# Mutating a nanobody against ShcF

The target is the Pseudomonas type III chaperone ShcF: MKTNFDRWVDALIARYKLPTPPGKQFEDEVYRFMVNDDIPVKIYGERDGCIYLHSTLGAYQDKYEGFSRELLQANDFSLKKTCLILGLDNQYNLILHARLLPADIEGAQGVASFEHFIDSSSAIKNHFNLK

The starting nanobody, numbered sequentially along its chain, is: EVQLVESGGGLVQAGESLRLSCAASGSISGISGYGWYRQPPGKQREGVAAIGDRGISQYAESVKGRFAISKANAKNTVYLQMNSLRPEDTAVYYCKVEDDKDPYWGQGTQVTVSS

Folding the sequences together gives this model.
Amino acid sequence: MKTNFDRWVDALIARYKLPTPPGKQFEDEVYRFMVNDDIPVKIYGERDGCIYLHSTLGAYQDKYEGFSRELLQANDFSLKKTCLILGLDNQYNLILHARLLPADIEGAQGVASFEHFIDSSSAIKNHFNLK
Amino acid sequence: EVQLVESGGGLVQAGESLRLSCAASGSISGISGYGWYRQPPGKQREGVAAIGDRGISQYAESVKGRFAISKANAKNTVYLQMNSLRPEDTAVYYCKVEDDKDPYWGQGTQVTVSS
């Protein structure tokens, strides 16, 4: 029986017209995409009702005065934004990640949630000129 | 009806690169997604990479970082750049498209990587 996460993956594959590979490598709970050959994106399945998106935007370096402050401002509170979090991983890469509710991946909302995430990833990467 | 022709295979040494091409012809007006698959000797065909709309692509874990899929829509051609080749990459490589429900496959191109 397909989970909500499995149905979301199917909808994304259909939306982007990706051919389903024979013997595709099912990793329960994780699927990986590359956006514009530039931004790796992972989506994580429901392990305790949790659904996550993750992208790697580039290596963190202090580029100019106020750079870290601008990154923190990118996490500014908003009642109207999807809760996107800009942070650092253990290797000092800047990452964007989000936790989604099950309703966020249902039906047409699922594609919209993914597109918002990849568009936001691209916009942040471009704004800060990350590599 | 869609016809796919792969090219670019050959014999190479480990660590070298190859670029595969797959040209699509026929009733291709609705086709925008392409996949690369491979069949290692004595094994079942397995997915390698896929590319679709909005610059979205996927890779098998075993080739991520080494292989890159791309397409030229104006030429109805998909490419697979294979870098840092390993003996376990030896296989017949096939391209695939799907026209809604009907998969179309190429005849395959052999890639052999010697150690």
């Amino acid at each position: 029986m397909k989970t909500n996460f499995d149905r979301w993956v199917d909808a994304l594959i259909a939306r982007y017209k990706l051919p389903t590979p024979p013997g595709k490598q099912f990793e329960d709970e994780v699927y990986r995409f590359m956006v514009n050959d530039d931004i790796p994106v992972k989506i994580y399945g429901e392990r305790d009702g949790c659904i996550y998106l993750h992208s790697t935007l580039g290596a963190y370096q202090d580029k100019y005065e106020g750079f870290s402050r601008e990154l923190l401002q990118a996490n500014d509170f908003s009642l109207k934004k999807t809760c996107l979090i800009l942070g650092l991983d253990n290797q000092y890469n800047l990452i964007l990640h989000a936790r989604l509710l099950p309703a966020d991946i249902e039906g047409a909302q699922g594609v919209a949630s993914f597109e918002h995430f990849i568009d936001s990833s691209s916009a942040i990467k471009n704004h800060f000129n990350l590599k | 009806e869609v016809q796919l022709v792969e090219s670019g295979g050959g014999l190479v040494q480990a660590g070298e690169s190859l670029r595969l091409s797959c040209a699509a012809s026929g009733s291709i007006s609705g086709i925008s997604g392409y996949g690369w698959y491979r069949q290692p000797p004595g094994k079942q065909r397995e997915g390698v990479a896929a590319i679709g709309d909005r610059g979205i692509s996927q890779y098998a874990e075993s080739v991520k970082g080494r292989f890159a899929i791309s397409k030229a829509n104006a030429k109805n051609t998909v490419y697979l750049q294979m870098n840092s080749l390993r003996p376990e990459d030896t296989a017949v490589y096939y391209c695939k498209v799907e026209d809604d429900k009907d998969p179309y496959w190429g005849q395959g191109t052999q890639v052999t990587v010697s150690s």

None of these binders has been made or tested, so all structures and binding effects are predictions.

## CDR1 and CDR2 beside the target's Y16 to P19

The first mutant combines G33A in CDR1 with I51Q in CDR2. Binder G33 grazes target K17 and P19, and binder I51 grazes target L18 and P19. The variant's predicted affinity drops sharply. Both new side chains stay peripheral, while framework Y37 loses its hydrogen bond to the target's T20 backbone, suggesting a shifted fit. The starting sequence remains the template, the design that mutants are built on.

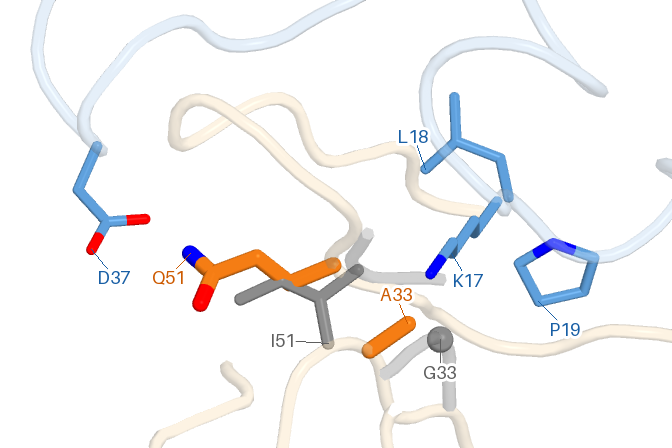
G33A and I51Q near target K17, L18, P19 and D37, with old side chains gray, new ones orange and target residues blue. In every panel, a dashed line is a polar contact in that particular model; the description keeps to bonds found in a majority of the models.

Next come G52H and I56V in CDR2. G52 lightly touches target Y16, K17 and L18, while I56 sits against target Y16, F33 and V35. When both mutations enter the template, predicted binding declines steeply. No reliable pose emerges, so crowding by histidine and lost packing from the shorter valine are only guesses.

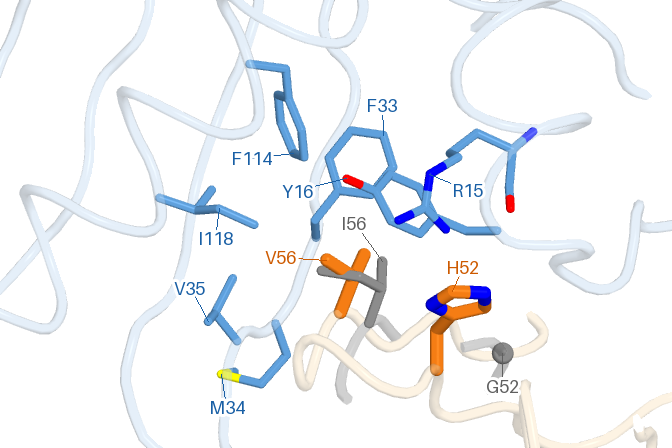
G52H and I56V amid target Y16, F33, V35 and F114.

G30M replaces a CDR1 glycine that brushes target K17. Its partner, D53F, replaces an aspartate that contacts target Y16 and K17 and shares a backbone hydrogen bond with Y16. Honestly, this mutant looks like a big step backward in the prediction. Its placement is uncertain, so contacts can't say which mutation hurts.

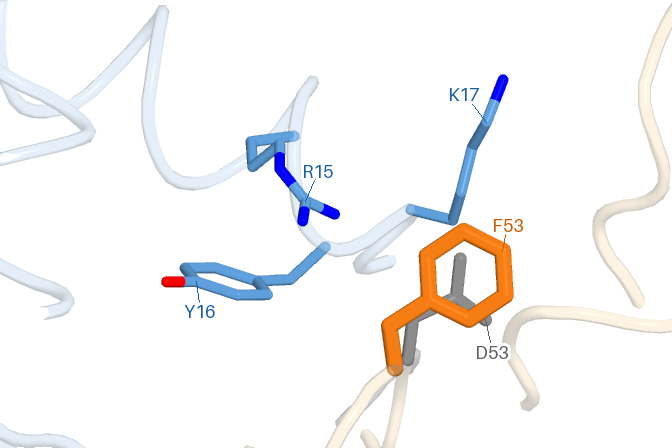
D53F beside target R15, Y16 and K17.

G52P and G55K replace two CDR2 glycines, the first skimming target Y16 to L18, the second bonded backbone to backbone with target N36. The variant's computed affinity decreases greatly. There is no dependable complex to inspect, though proline may restrict a backbone shape the loop needs.

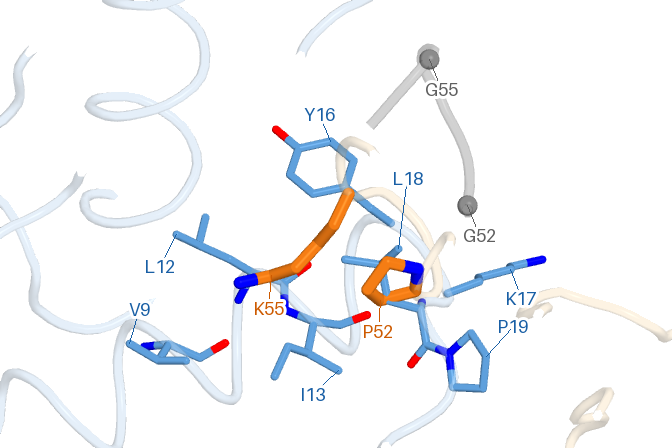
G52P and G55K overlaid on the template's pose, near target Y16, K17 and L18.

G52D and G55F change the same glycines, facing the target's Y16 stretch and N36. With this pair in the template, modelled binding falls heavily. The binder finds no convincing position, perhaps because one or both sites lack room.

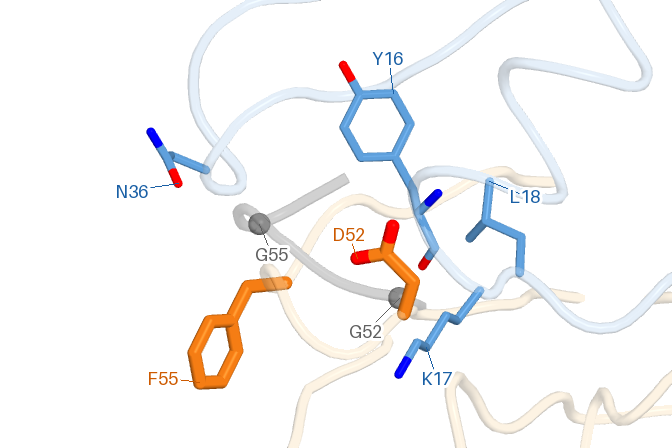
G52D and G55F overlaid on the template's pose, with target Y16, K17, L18 and N36.

G33Y and G52F put aromatic rings on two positions that only brush the target around K17. This one looks like another major predicted setback. The pose is again unresolved, and sparse contact at a glycine may not mean there is a cavity to fill.

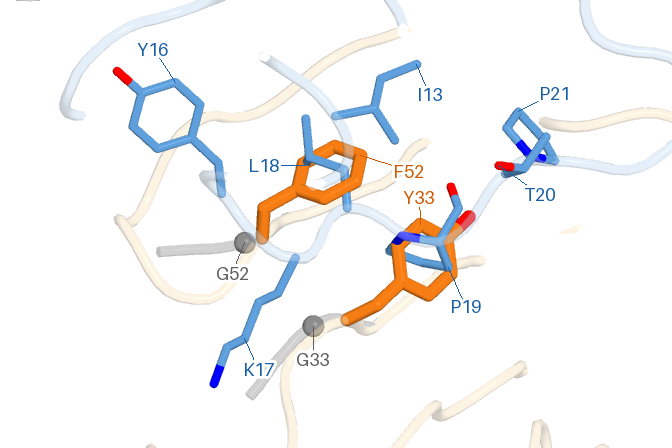
G33Y and G52F overlaid on the template's pose, along target Y16 to P21.

G52V alone changes the glycine next to target Y16, K17 and L18. The variant's predicted affinity decreases sharply. Valine does rest against target Y16 and L18, but binder D53 loses its backbone bond to Y16 and its packing on target K17, and binder Y37 loses its bond to target T20. The added side chain probably wedges the two backbones apart, which could also explain the earlier mutants at this position.

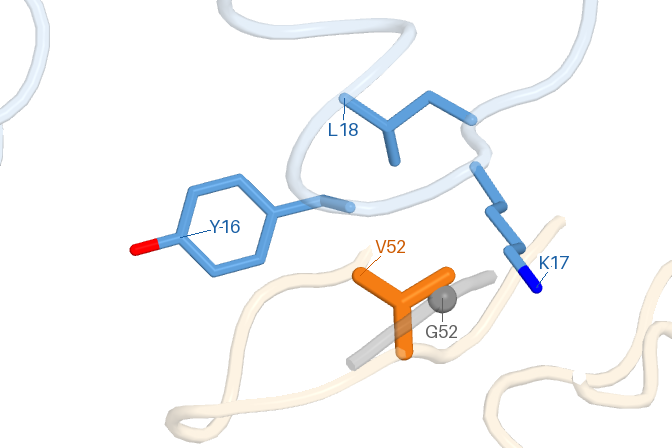
G52V beside target Y16, K17 and L18.

## CDR2 along the target's strand

Binder S57 hydrogen-bonds to the backbone of target M34, and binder Q58 lies against target L18 and F33. When S57R and Q58L are introduced, predicted binding declines. R57 keeps the backbone pairing and adds a salt bridge to target D37, while L58 additionally reaches target I13 and Y31. Losing serine's side-chain hydrogen bond might matter, but the contacts don't clearly explain the result.

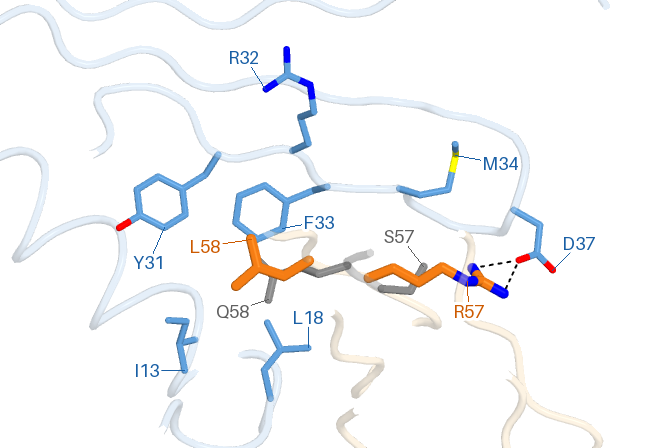
S57R and Q58L with target I13, L18, Y31, F33, M34 and D37.

G55N changes only the glycine whose backbone pairs with target N36. Honestly, this mutant looks like an improvement in predicted binding. Asparagine keeps that bond and adds packing against N36. It also tolerates many backbone conformations that usually call for glycine, so it may add contact without distorting the turn. G55N joins the template.

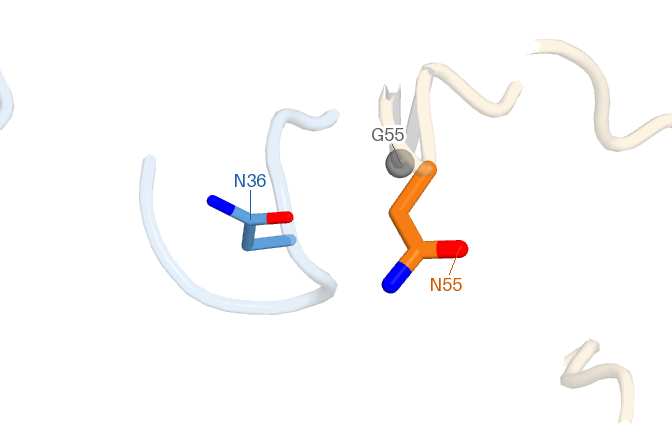
G55N next to target N36.

## Around the target's K17 and N36

G33T and D53L come together. In the current template, G33 grazes target K17 and P19, while D53 leans on target Y16 and bonds to its backbone. The variant's predicted affinity increases. T33 hydrogen-bonds to the target's K17 backbone, L53 keeps the Y16 contacts, and both L53 and binder S32 pack against K17. Leucine plausibly suits the tyrosine ring and lysine's hydrocarbon stem, though the credit can't be split between the mutations. Both are carried forward.

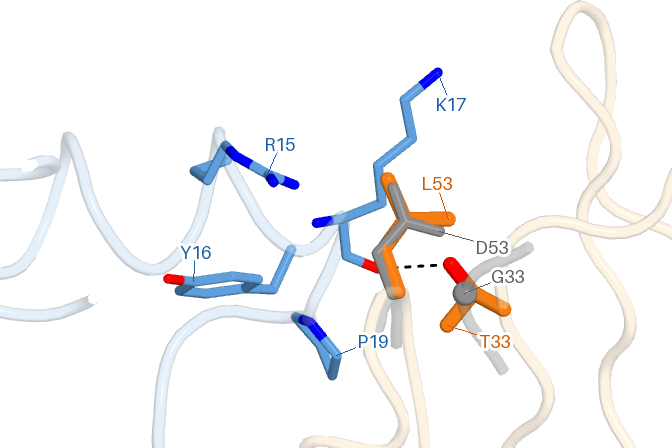
G33T and D53L near target R15, Y16, K17 and P19.

L53F now puts a ring where leucine meets target Y16 and K17. Once it is in the template, computed binding declines steeply. Phenylalanine makes the same contacts, so they offer no explanation. Its larger, stiffer shape may simply fit less well.

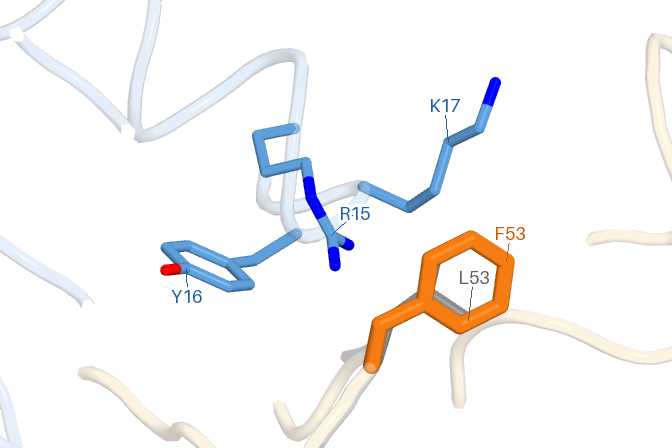
L53F alongside target R15, Y16 and K17.

N55T and S57T alter the residues whose backbones pair with target N36 and M34, respectively. As modelled, this mutant looks like a long step backward. No trustworthy pose results. Threonine branches close to the backbone, which could disturb either the turn or the strand pairing.

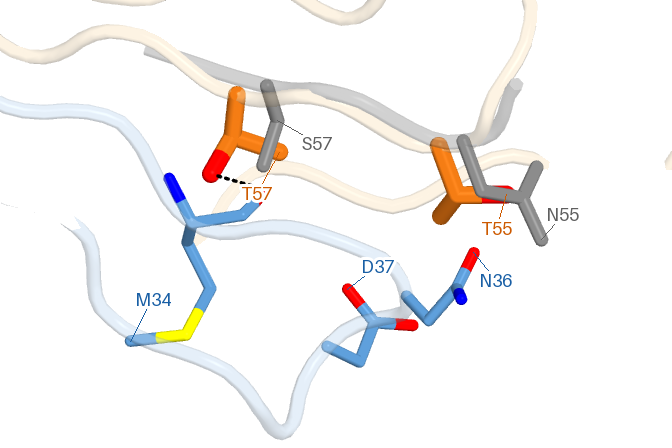
N55T and S57T by target M34, N36 and D37.

I51H changes a residue that scarcely reaches target L18, and L53A trims the leucine lying on target Y16 and K17. The variant's expected affinity decreases greatly. H51 only grazes target D37, and binder S32, T33 and A53 lose their packing or bonding with target K17. A new salt bridge from binder E98 to that lysine apparently can't compensate.

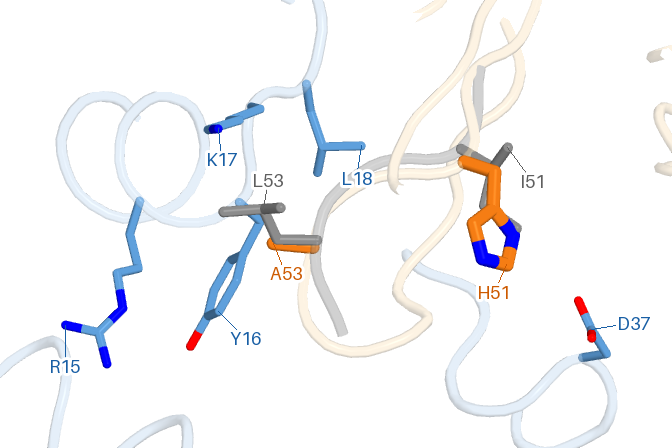
I51H and L53A with target Y16, K17, L18 and D37.

## The target's proline-rich loop and R32

Q58W and Y59D sit at the end of CDR2. Q58 currently contacts target L18, P21 and F33, while Y59 just brushes target M34 and D37. When both are introduced, predicted binding improves. W58 spreads across target L18 through P22, keeps F33 and hydrogen-bonds to the P19 backbone. D59 forms a salt bridge and a backbone hydrogen bond with target R32. An indole suits flat proline rings and a carboxylate complements arginine, so either or both may contribute. The template takes both.

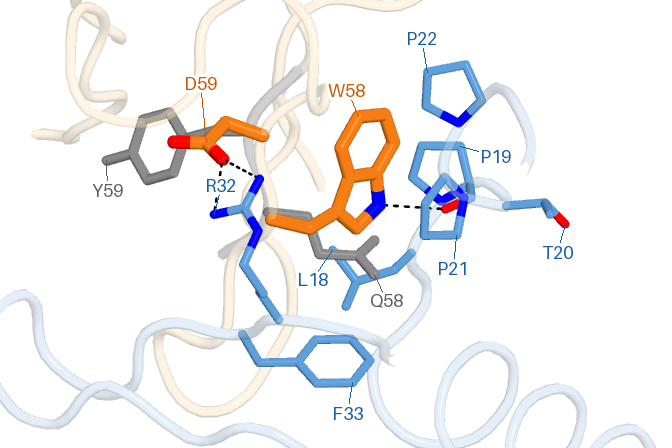
Q58W and Y59D with target L18 to P22, R32 and F33.

## CDR2 facing the target's helices

G52L revisits the glycine skimming target Y16, K17 and L18. Honestly, it looks like a severe loss of predicted binding. The binder can't be placed reliably, consistent with there being too little room for a side chain.

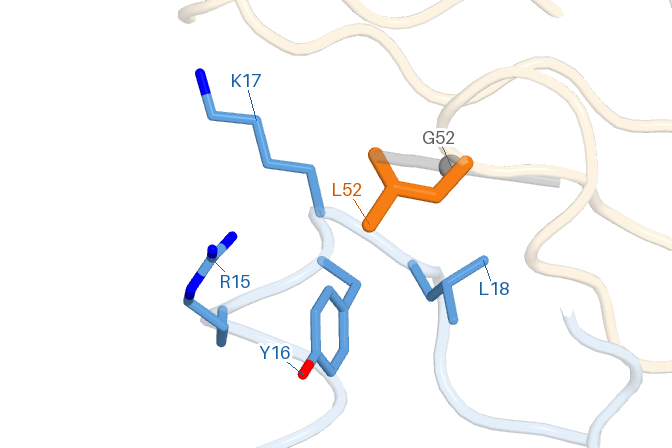
G52L overlaid on the template's pose, near target R15 to L18.

R54D reverses a charge, and S57V replaces the serine paired with target M34. Binder R54 rests on target Y16 and forms salt bridges with target E115 and D119. The variant's predicted affinity falls sharply. D54 pairs with target R15 instead, while V57 keeps the backbone bond and adds packing on M34. Giving up the acidic patch is the likeliest cause, although valine's effect isn't isolated.

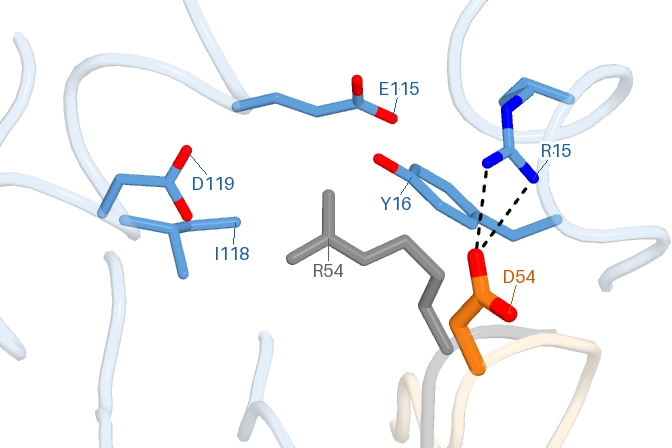
R54D among target R15, Y16, E115 and D119.

## The whole interface

The best design carries G33T, D53L, G55N, Q58W and Y59D, and is predicted to bind far better than the start: EVQLVESGGGLVQAGESLRLSCAASGSISGISTYGWYRQPPGKQREGVAAIGLRNISWDAESVKGRFAISKANAKNTVYLQMNSLRPEDTAVYYCKVEDDKDPYWGQGTQVTVSS

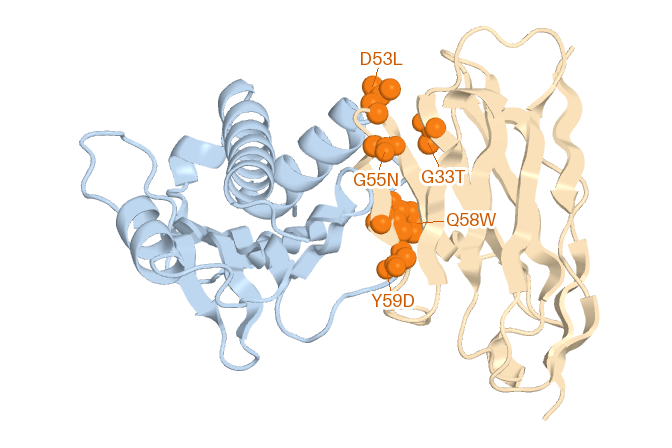
The final complex, with the target pale blue, the binder pale orange and the mutated side chains as orange spheres.

The predictions favor a CDR2 whose backbone lies directly against ShcF, with binder positions 53, 55 and 57 hydrogen-bonding to target Y16, N36 and M34. That arrangement does best with glycine at 52, asparagine at 55 and serine at 57.

Around it, they favor nonpolar side chains of the appropriate shape: leucine at 53 on target Y16 and K17, isoleucine at 56 on target Y16, F33 and V35, and tryptophan at 58 along the proline-rich loop. The preferred polar partners are threonine at 33 for the target's K17 backbone, arginine at 54 for target E115 and D119, and aspartate at 59 for target R32. The gains at 33 and 53, and at 58 and 59, are known only as pairs.

The clearest things to avoid are replacing glycine 52 and putting phenylalanine at 53. Paired mutations also argue, less directly, against changing I51, reversing the charge at 54 or placing threonine or valine at 57. Extra packing seems a poor trade when it costs the backbone pairing.